Designing a minibinder for head decoration protein D

A loop histidine, able both to stack against side chains and to form hydrogen bonds, sits beside a patch of strands on bacteriophage lambda head decoration protein D, from Flavobacteriaceae. This protein is our target, and the binder is a 69-residue helical minibinder. All structures and outcomes here are computed predictions, with no measured affinities behind them.

Target sequence: MSQVNLDGTPKEISTDNDSIVIKEVLIDIPGGKSLDVSGYTPTDVIKAGHIIIEETATGELKPLNVTDDEYVSLPSLHTYKGVLIATVLKSKPLASVMLSGDVNEAASPYPVPSGAKTALTHILFTQD

Starting binder: DEDFDRFSRRLDEYLRSGGGYSEEGLDEFFEEFMEVQRRFMEREGVPDYEPDYDKMRKLFMRLVRRKLQ

Structure prediction before any mutation:
């Protein structure tokens, strides 16, 4: 089934890869959540497959930051939470976050850190 | 996650046993898989809903296939 951009995103953004990187969602955070993107600077687009972290004290969800096309180390007082299901803009950061499911690691926007794979035990990171 | 890890180790031991595995055995492990997922949802504070049965079966079988590699 072909996928088209009907959600009003800019022409430079494609969601076609979302179904390639997100192979199956079993459990997600229902109703979506607004991501705290204030500290995320590398791009205006956060792609499906992006690692989502949680600030322990507040429960605030954030995209794990990226420097030089690699994820940064997990910040203190944060835990790995899940994986972004659908590509979003920083200007509209309402996210669906996978807690359990199957992710095509080879199609992920950046290499998945081993620490994230260890922590996200309910997510199967596959190469196909 | 200790709950999932314990389940995963038991499944691995079952699949690696010298006598092979059966559809009935996999069905028993699948029932356990569903309970592990329900407990995970509770711990994460996700509202009480039933995950899609077919999706749960698909994910379980992907895990089994990975372990058989």
């Amino acid at each position: 089934m072909s996928q088209v951009n009907l959600d009003g995103t800019p022409k430079e953004i494609s969601t076609d890869n979302d179904s390639i990187v997100i192979k199956e969602v079993l459990i997600d955070i229902p109703g979506g959540k607004s991501l705290d993107v204030s500290g995320y600077t590398p791009t205006d687009v956060i792609k499906a497959g992006h690692i989502i972290i949680e600030e322990t004290a507040t429960g605030e969800l954030k995209p794990l930051n990226v420097t030089d096309d690699e994820y940064v180390s997990l910040p203190s007082l944060h835990t790995y939470k899940g994986v972004l299901i659908a590509t979003v803009l920083k200007s509209k950061p309402l996210a669906s976050v996978m807690l359990s499911g199957d992710v095509n690691e080879a199609a992920s926007p950046y290499p998945v850190p081993s620490g994230a794979k260890t922590a996200l035990t309910h997510i199967l990171f596959t190469q196909d | 996650d200790e709950d999932f890890d314990r389940f995963s180790r038991r499944l691995d031991e079952y699949l690696r046993s010298g006598g092979g595995y059966s559809e009935e055995g996999l069905d028993e492990f699948f029932e356990e898989f569903m309970e592990v997922q329900r407990r995970f949802m509770e711990r994460e504070g996700v509202p009480d809903y039933e995950p899609d049965y077919d999706k749960m079966r698909k994910l379980f079988m992907r895990l089994v296939r990975r372990k058989l590699q």

The binder's first helix lies near that histidine, target His122, while its second and third helices and the loop between them cover the strands. Each design makes swaps in the parent, the best binder so far.

Q: Might tryptophan in place of Phe4 and glutamate in place of Asp5, in helix 1, weaken binding?

A: No, predicted binding is similar, and the parent stays. Either ring rests on target Thr121 and His122, suggesting room for a larger aromatic. Asp5 only grazes the target, and glutamate finds no lasting contact.

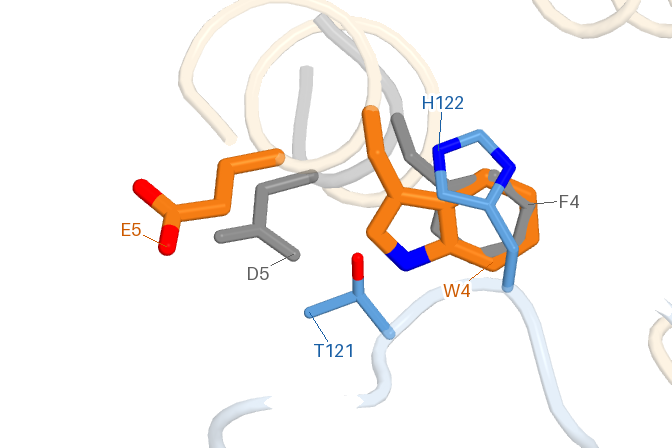
Tryptophan and glutamate in place of Phe4 and Asp5 near target Thr121 and His122, with old side chains gray, new ones orange and target residues blue. In every panel, a dashed line is a polar contact in that particular model; the text goes by what most predictions agree on, which may be fewer bonds.

Q: How should phenylalanine in place of Arg62 and tyrosine in place of Arg66, in helix 3, rank against the parent?

A: Far below it, with no reliably modelled complex. In the parent, Arg62 forms a salt bridge with target Asp102, and Arg66 hydrogen-bonds to the backbone of target Phe125. Uncharged rings probably replace these polar links poorly.

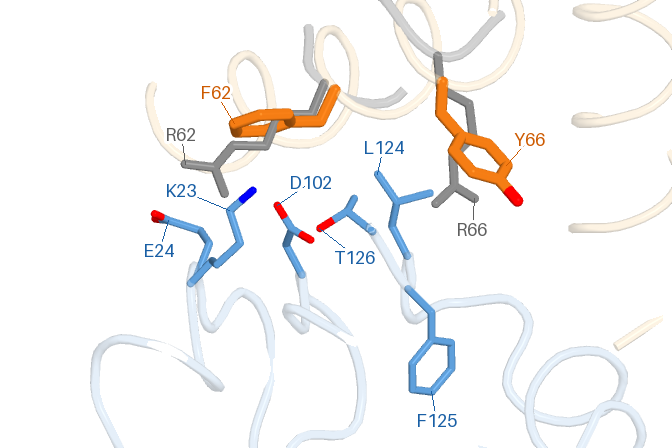
Phenylalanine and tyrosine in place of Arg62 and Arg66, near target Asp102, Leu124 and Phe125.

Q: Do methionine in place of Phe40 and phenylalanine in place of Leu59 enhance binding?

A: No, predicted binding falls sharply. Phe40, in helix 2, lies against target Leu99 and His122, while Leu59, in helix 3, nestles among target Leu26, Gly101, Asp102 and Leu124. Both swaps stay hydrophobic, so shape may matter, but the design's placement is too uncertain to tell.

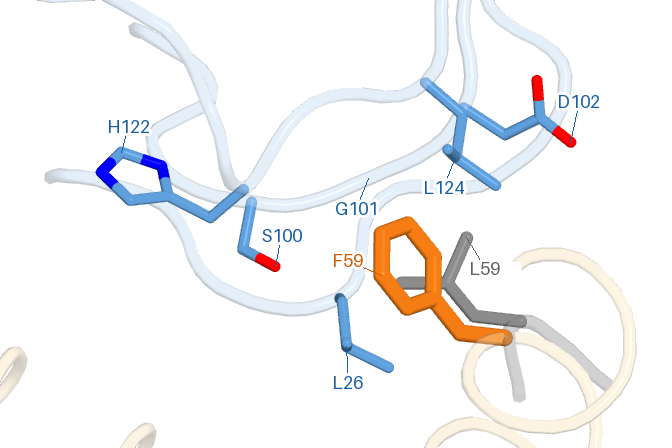
Phenylalanine in place of Leu59, near target Leu26, Gly101 and Leu124.

Q: My budget covers only improvements. Does valine in place of Phe40, with tyrosine in place of Lys55, qualify?

A: It doesn't; expected binding drops steeply, and no dependable arrangement emerges. Valine may be too short to span target Leu99 and His122, though losing helix 3's Lys55 beside target Glu24 could also contribute.

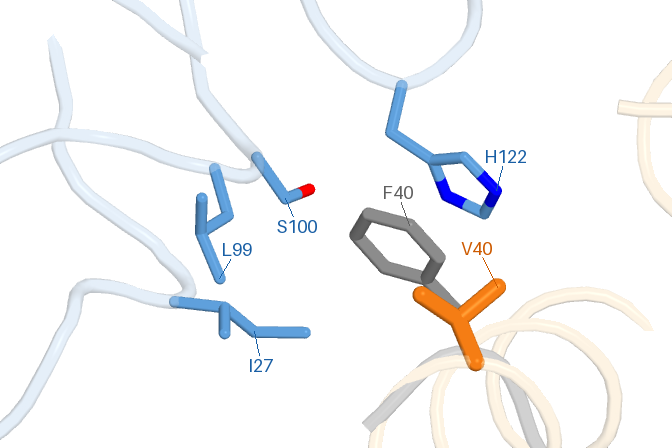
Valine in place of Phe40, overlaid on the parent's pose near target Leu99 and His122.

Q: Might asparagine in place of Gln37 and alanine in place of Lys55 weaken binding?

A: No, binding is predicted to improve, and this becomes the parent. In helix 2, the shorter Asn37 keeps target Ile27 but gives up target Leu26 and hydrogen bonds to target Ser100 and His122. Ala55 still touches target Glu24. Binder Phe40 and Tyr49 now reach target Ile27, so closer packing may outweigh the lost bonds, although neither swap can be credited alone.

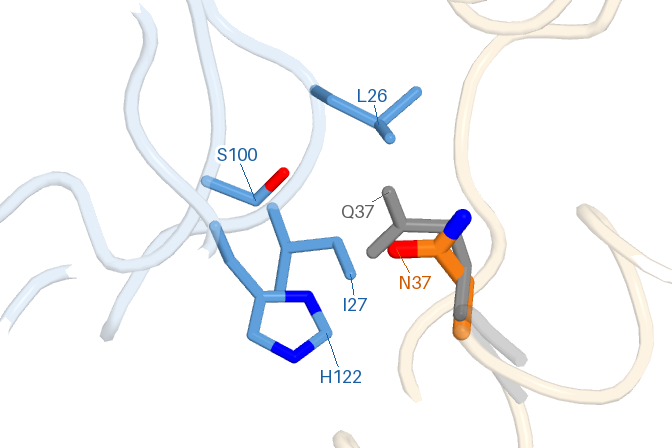
Asparagine in place of Gln37, near target Ile27, Ser100 and His122.

Q: Where should tyrosine in place of Phe4, with serine in place of Asp52, rank?

A: Above the parent in predicted binding, so both swaps carry forward. Tyr4 keeps the ring against target Thr121 and His122, and loop residue 52 just brushes target Leu26 either way. The contacts do not explain the gain.

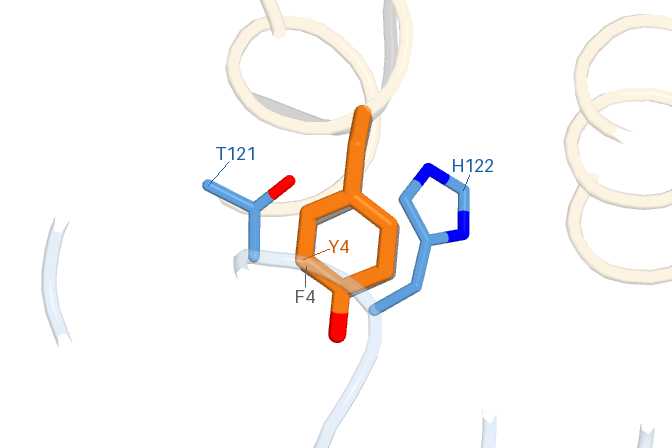
Tyrosine in place of Phe4, near target Thr121 and His122.

Q: Do isoleucine in place of Phe40 and asparagine in place of Glu44 enhance binding?

A: No, computed binding is far poorer, and the binder cannot be placed with confidence. Helix 2 loses both its ring against target Ile27, Leu99 and His122 and the charge that pairs with target Lys81. Either loss could be responsible.

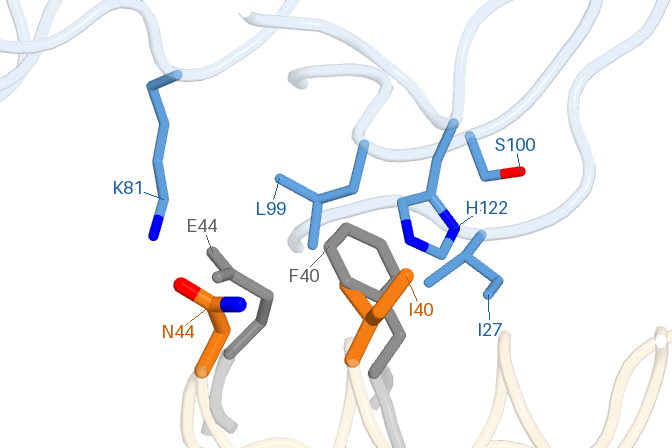
Isoleucine and asparagine in place of Phe40 and Glu44, overlaid on the parent's pose near target Lys81, Leu99 and His122.

Q: Does tryptophan in place of Tyr49, with isoleucine in place of Leu59, earn a share of my budget?

A: It doesn't; predicted binding is much weaker. In the loop, Trp49 keeps target Leu26 and Ile27 but loses Asp28. Ile59 leaves target Leu124 and meets Glu24 and Asp102, so branching near the backbone may fit poorly here, though the effects cannot be separated.

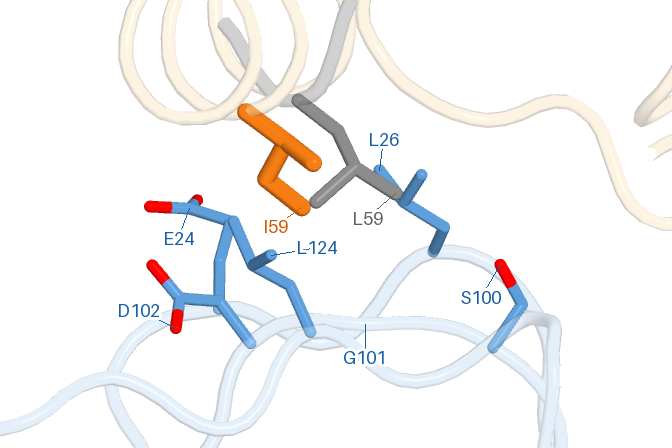
Isoleucine in place of Leu59, near target Glu24, Leu26, Asp102 and Leu124.

Q: Might leucine in place of Phe40 and glutamine in place of Val46 weaken binding?

A: Yes, far poorer binding is expected. Leu40 retains target Leu99 and His122 but misses Ile27, and binder Tyr49 loses target Leu26 and Asp28. New contacts, including loop residue Gln46 against target Pro30, apparently fail to compensate.

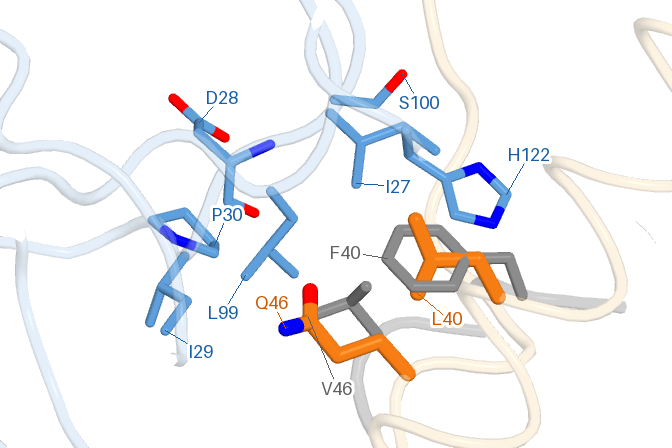
Leucine and glutamine in place of Phe40 and Val46, near target Ile27, Pro30 and Leu99.

Q: How should serine in place of Pro51, with phenylalanine in place of Arg66, rank?

A: Far below the parent in predicted binding. Serine loses proline's contact with target Leu26 and may loosen the binder's loop. Phe66 leans on target Leu124, but its ring cannot donate arginine's hydrogen bond to the backbone of target Phe125.

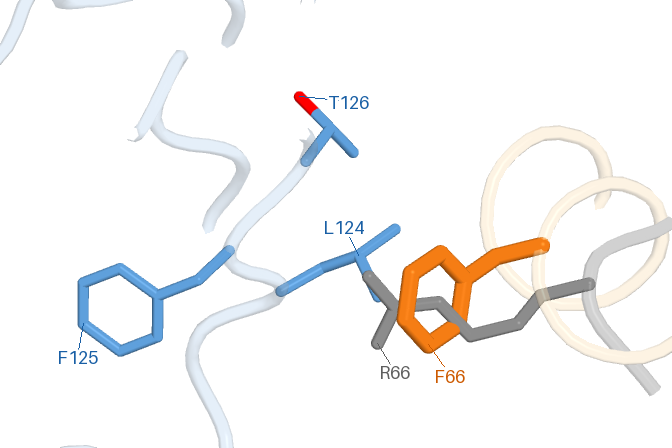
Phenylalanine in place of Arg66, near target Leu124, Phe125 and Thr126.

Q: Does asparagine in place of Arg62 enhance binding?

A: No, it greatly reduces predicted binding. The salt bridge with target Asp102 becomes a hydrogen bond, and binder Tyr49 slips off target Leu26. Because this swap stands alone, it suggests that arginine's charge and reach matter beside this acidic residue.

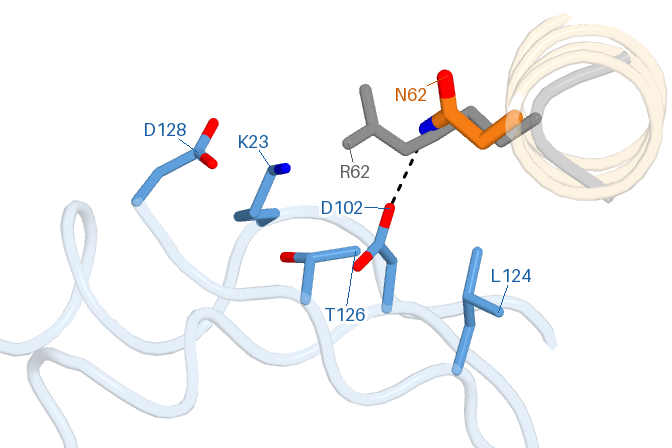
Asparagine in place of Arg62, near target Asp102 and Leu124.

Q: If I can pay only for gains, does phenylalanine in place of Leu59 qualify by itself?

A: It doesn't; modelled binding goes down. The ring keeps target Leu26, Gly101 and Leu124, but binder Pro51 and Ala55 lose their contacts, and Arg66 loses its bond to the target backbone. The extra bulk may nudge its neighbours away.

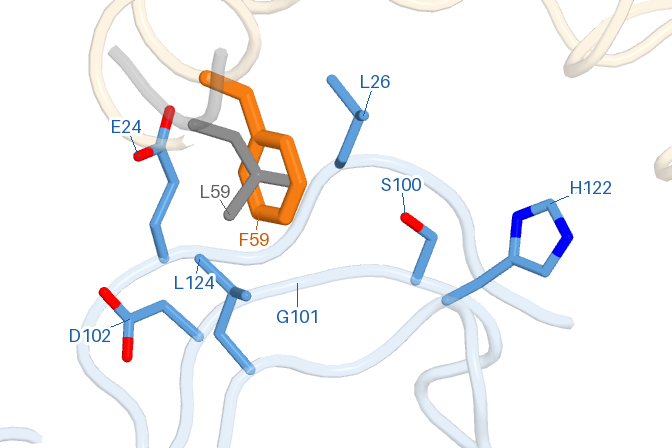
Phenylalanine in place of Leu59, near target Leu26, Gly101 and Leu124.

Q: Might leucine in place of Val46 weaken binding?

A: No, better binding is expected, making this the parent. Valine only skims the target, whereas the longer leucine reaches target Pro30. Binder Tyr49 leaves target Leu26 but also meets Pro30 and hydrogen-bonds to the backbone of target Asp28. The added hydrophobic reach seems to settle the loop.

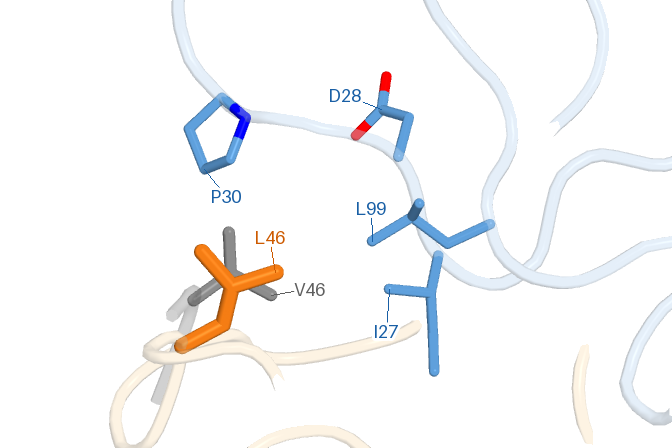
Leucine in place of Val46, near target Asp28 and Pro30.

Q: Where should serine in place of Val36, with arginine in place of Ala55, rank?

A: Far below the parent in computed binding. Arg55 gains a salt bridge with target Glu24 and a bond to the backbone of target Val25, while position 36, in helix 2, stays marginal to the interface. However, binder Asn37 loses target Ile27, and binder Tyr49 loses packing against target Asp28. Those losses, or serine's lower helix preference, may outweigh the new bonds.

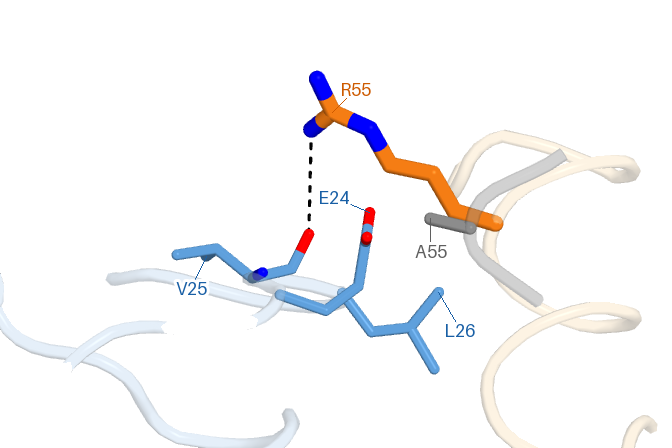
Arginine in place of Ala55, near target Glu24, Val25 and Leu26.

Q: Do glutamine in place of Asn37 and phenylalanine in place of Leu59 enhance binding?

A: No, predicted binding is far weaker. Gln37 regains hydrogen bonds to target Ser100 and His122, but Phe59 loses target Asp102. Binder Leu46 also leaves target Pro30, and Tyr49 loses its bond to the target backbone, suggesting that the larger side chains unseat the loop.

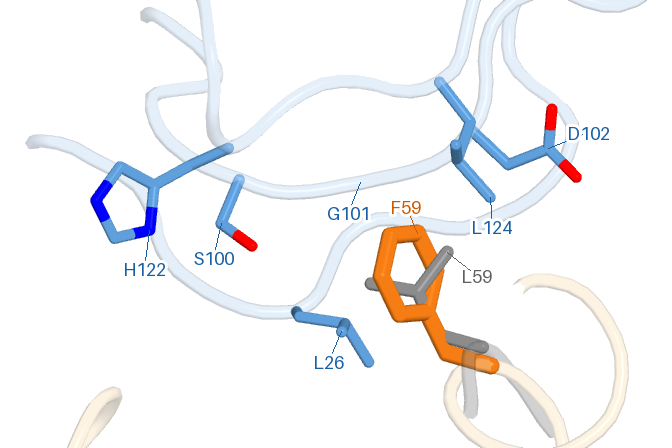
Phenylalanine in place of Leu59, near target Leu26, Asp102 and Leu124.

Q: Does tyrosine in place of Phe40, with arginine in place of Glu44, qualify for my budget?

A: It doesn't; expected binding declines. Tyr40 preserves the ring's contacts and adds a hydrogen bond to the backbone of target Leu99. Arg44, however, puts a positive charge beside target Lys81 where the parent has a salt bridge. Repulsion is a plausible cause, though neither swap is tested alone.

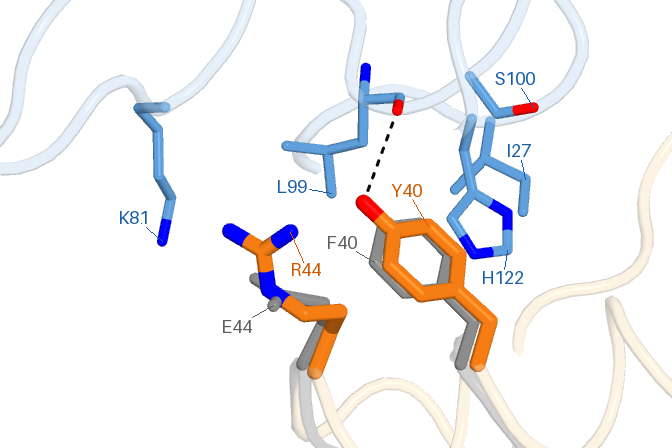
Tyrosine and arginine in place of Phe40 and Glu44, near target Lys81, Leu99 and His122.

The best design carries Tyr4, Asn37, Leu46, Ser52 and Ala55. It is predicted to bind far better than the start, with a confidently modelled interface.

Final binder: DEDYDRFSRRLDEYLRSGGGYSEEGLDEFFEEFMEVNRRFMEREGLPDYEPSYDAMRKLFMRLVRRKLQ

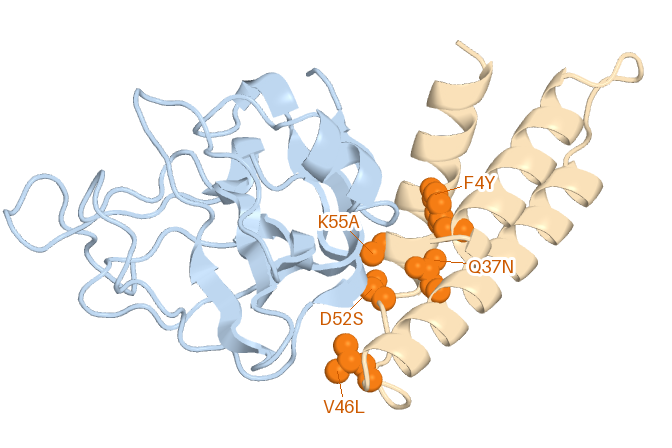
The final complex, with the target pale blue, the binder pale orange and side chains that differ from the start as orange spheres.

The predictions favor a closely fitted hydrophobic centre: binder Phe40 against target Ile27, Leu99 and His122, and binder Leu59 between target Leu26 and Leu124. In the binder's loop, they favor Leu46 reaching target Pro30, Tyr49 bonding to target Asp28, and Pro51 on target Leu26. An aromatic ring suits binder position 4, and the compact Asn37 and Ala55 are favored as a pair.

Around this centre, they favor binder Glu44 opposite target Lys81, binder Arg62 opposite target Asp102, and binder Arg66 at the backbone of target Phe125. They argue against phenylalanine at binder position 59 and neutral asparagine at 62 and, from paired swaps only, against nonaromatic residues at 40, a positive charge at 44, and extra polar bonds that come at the expense of packing.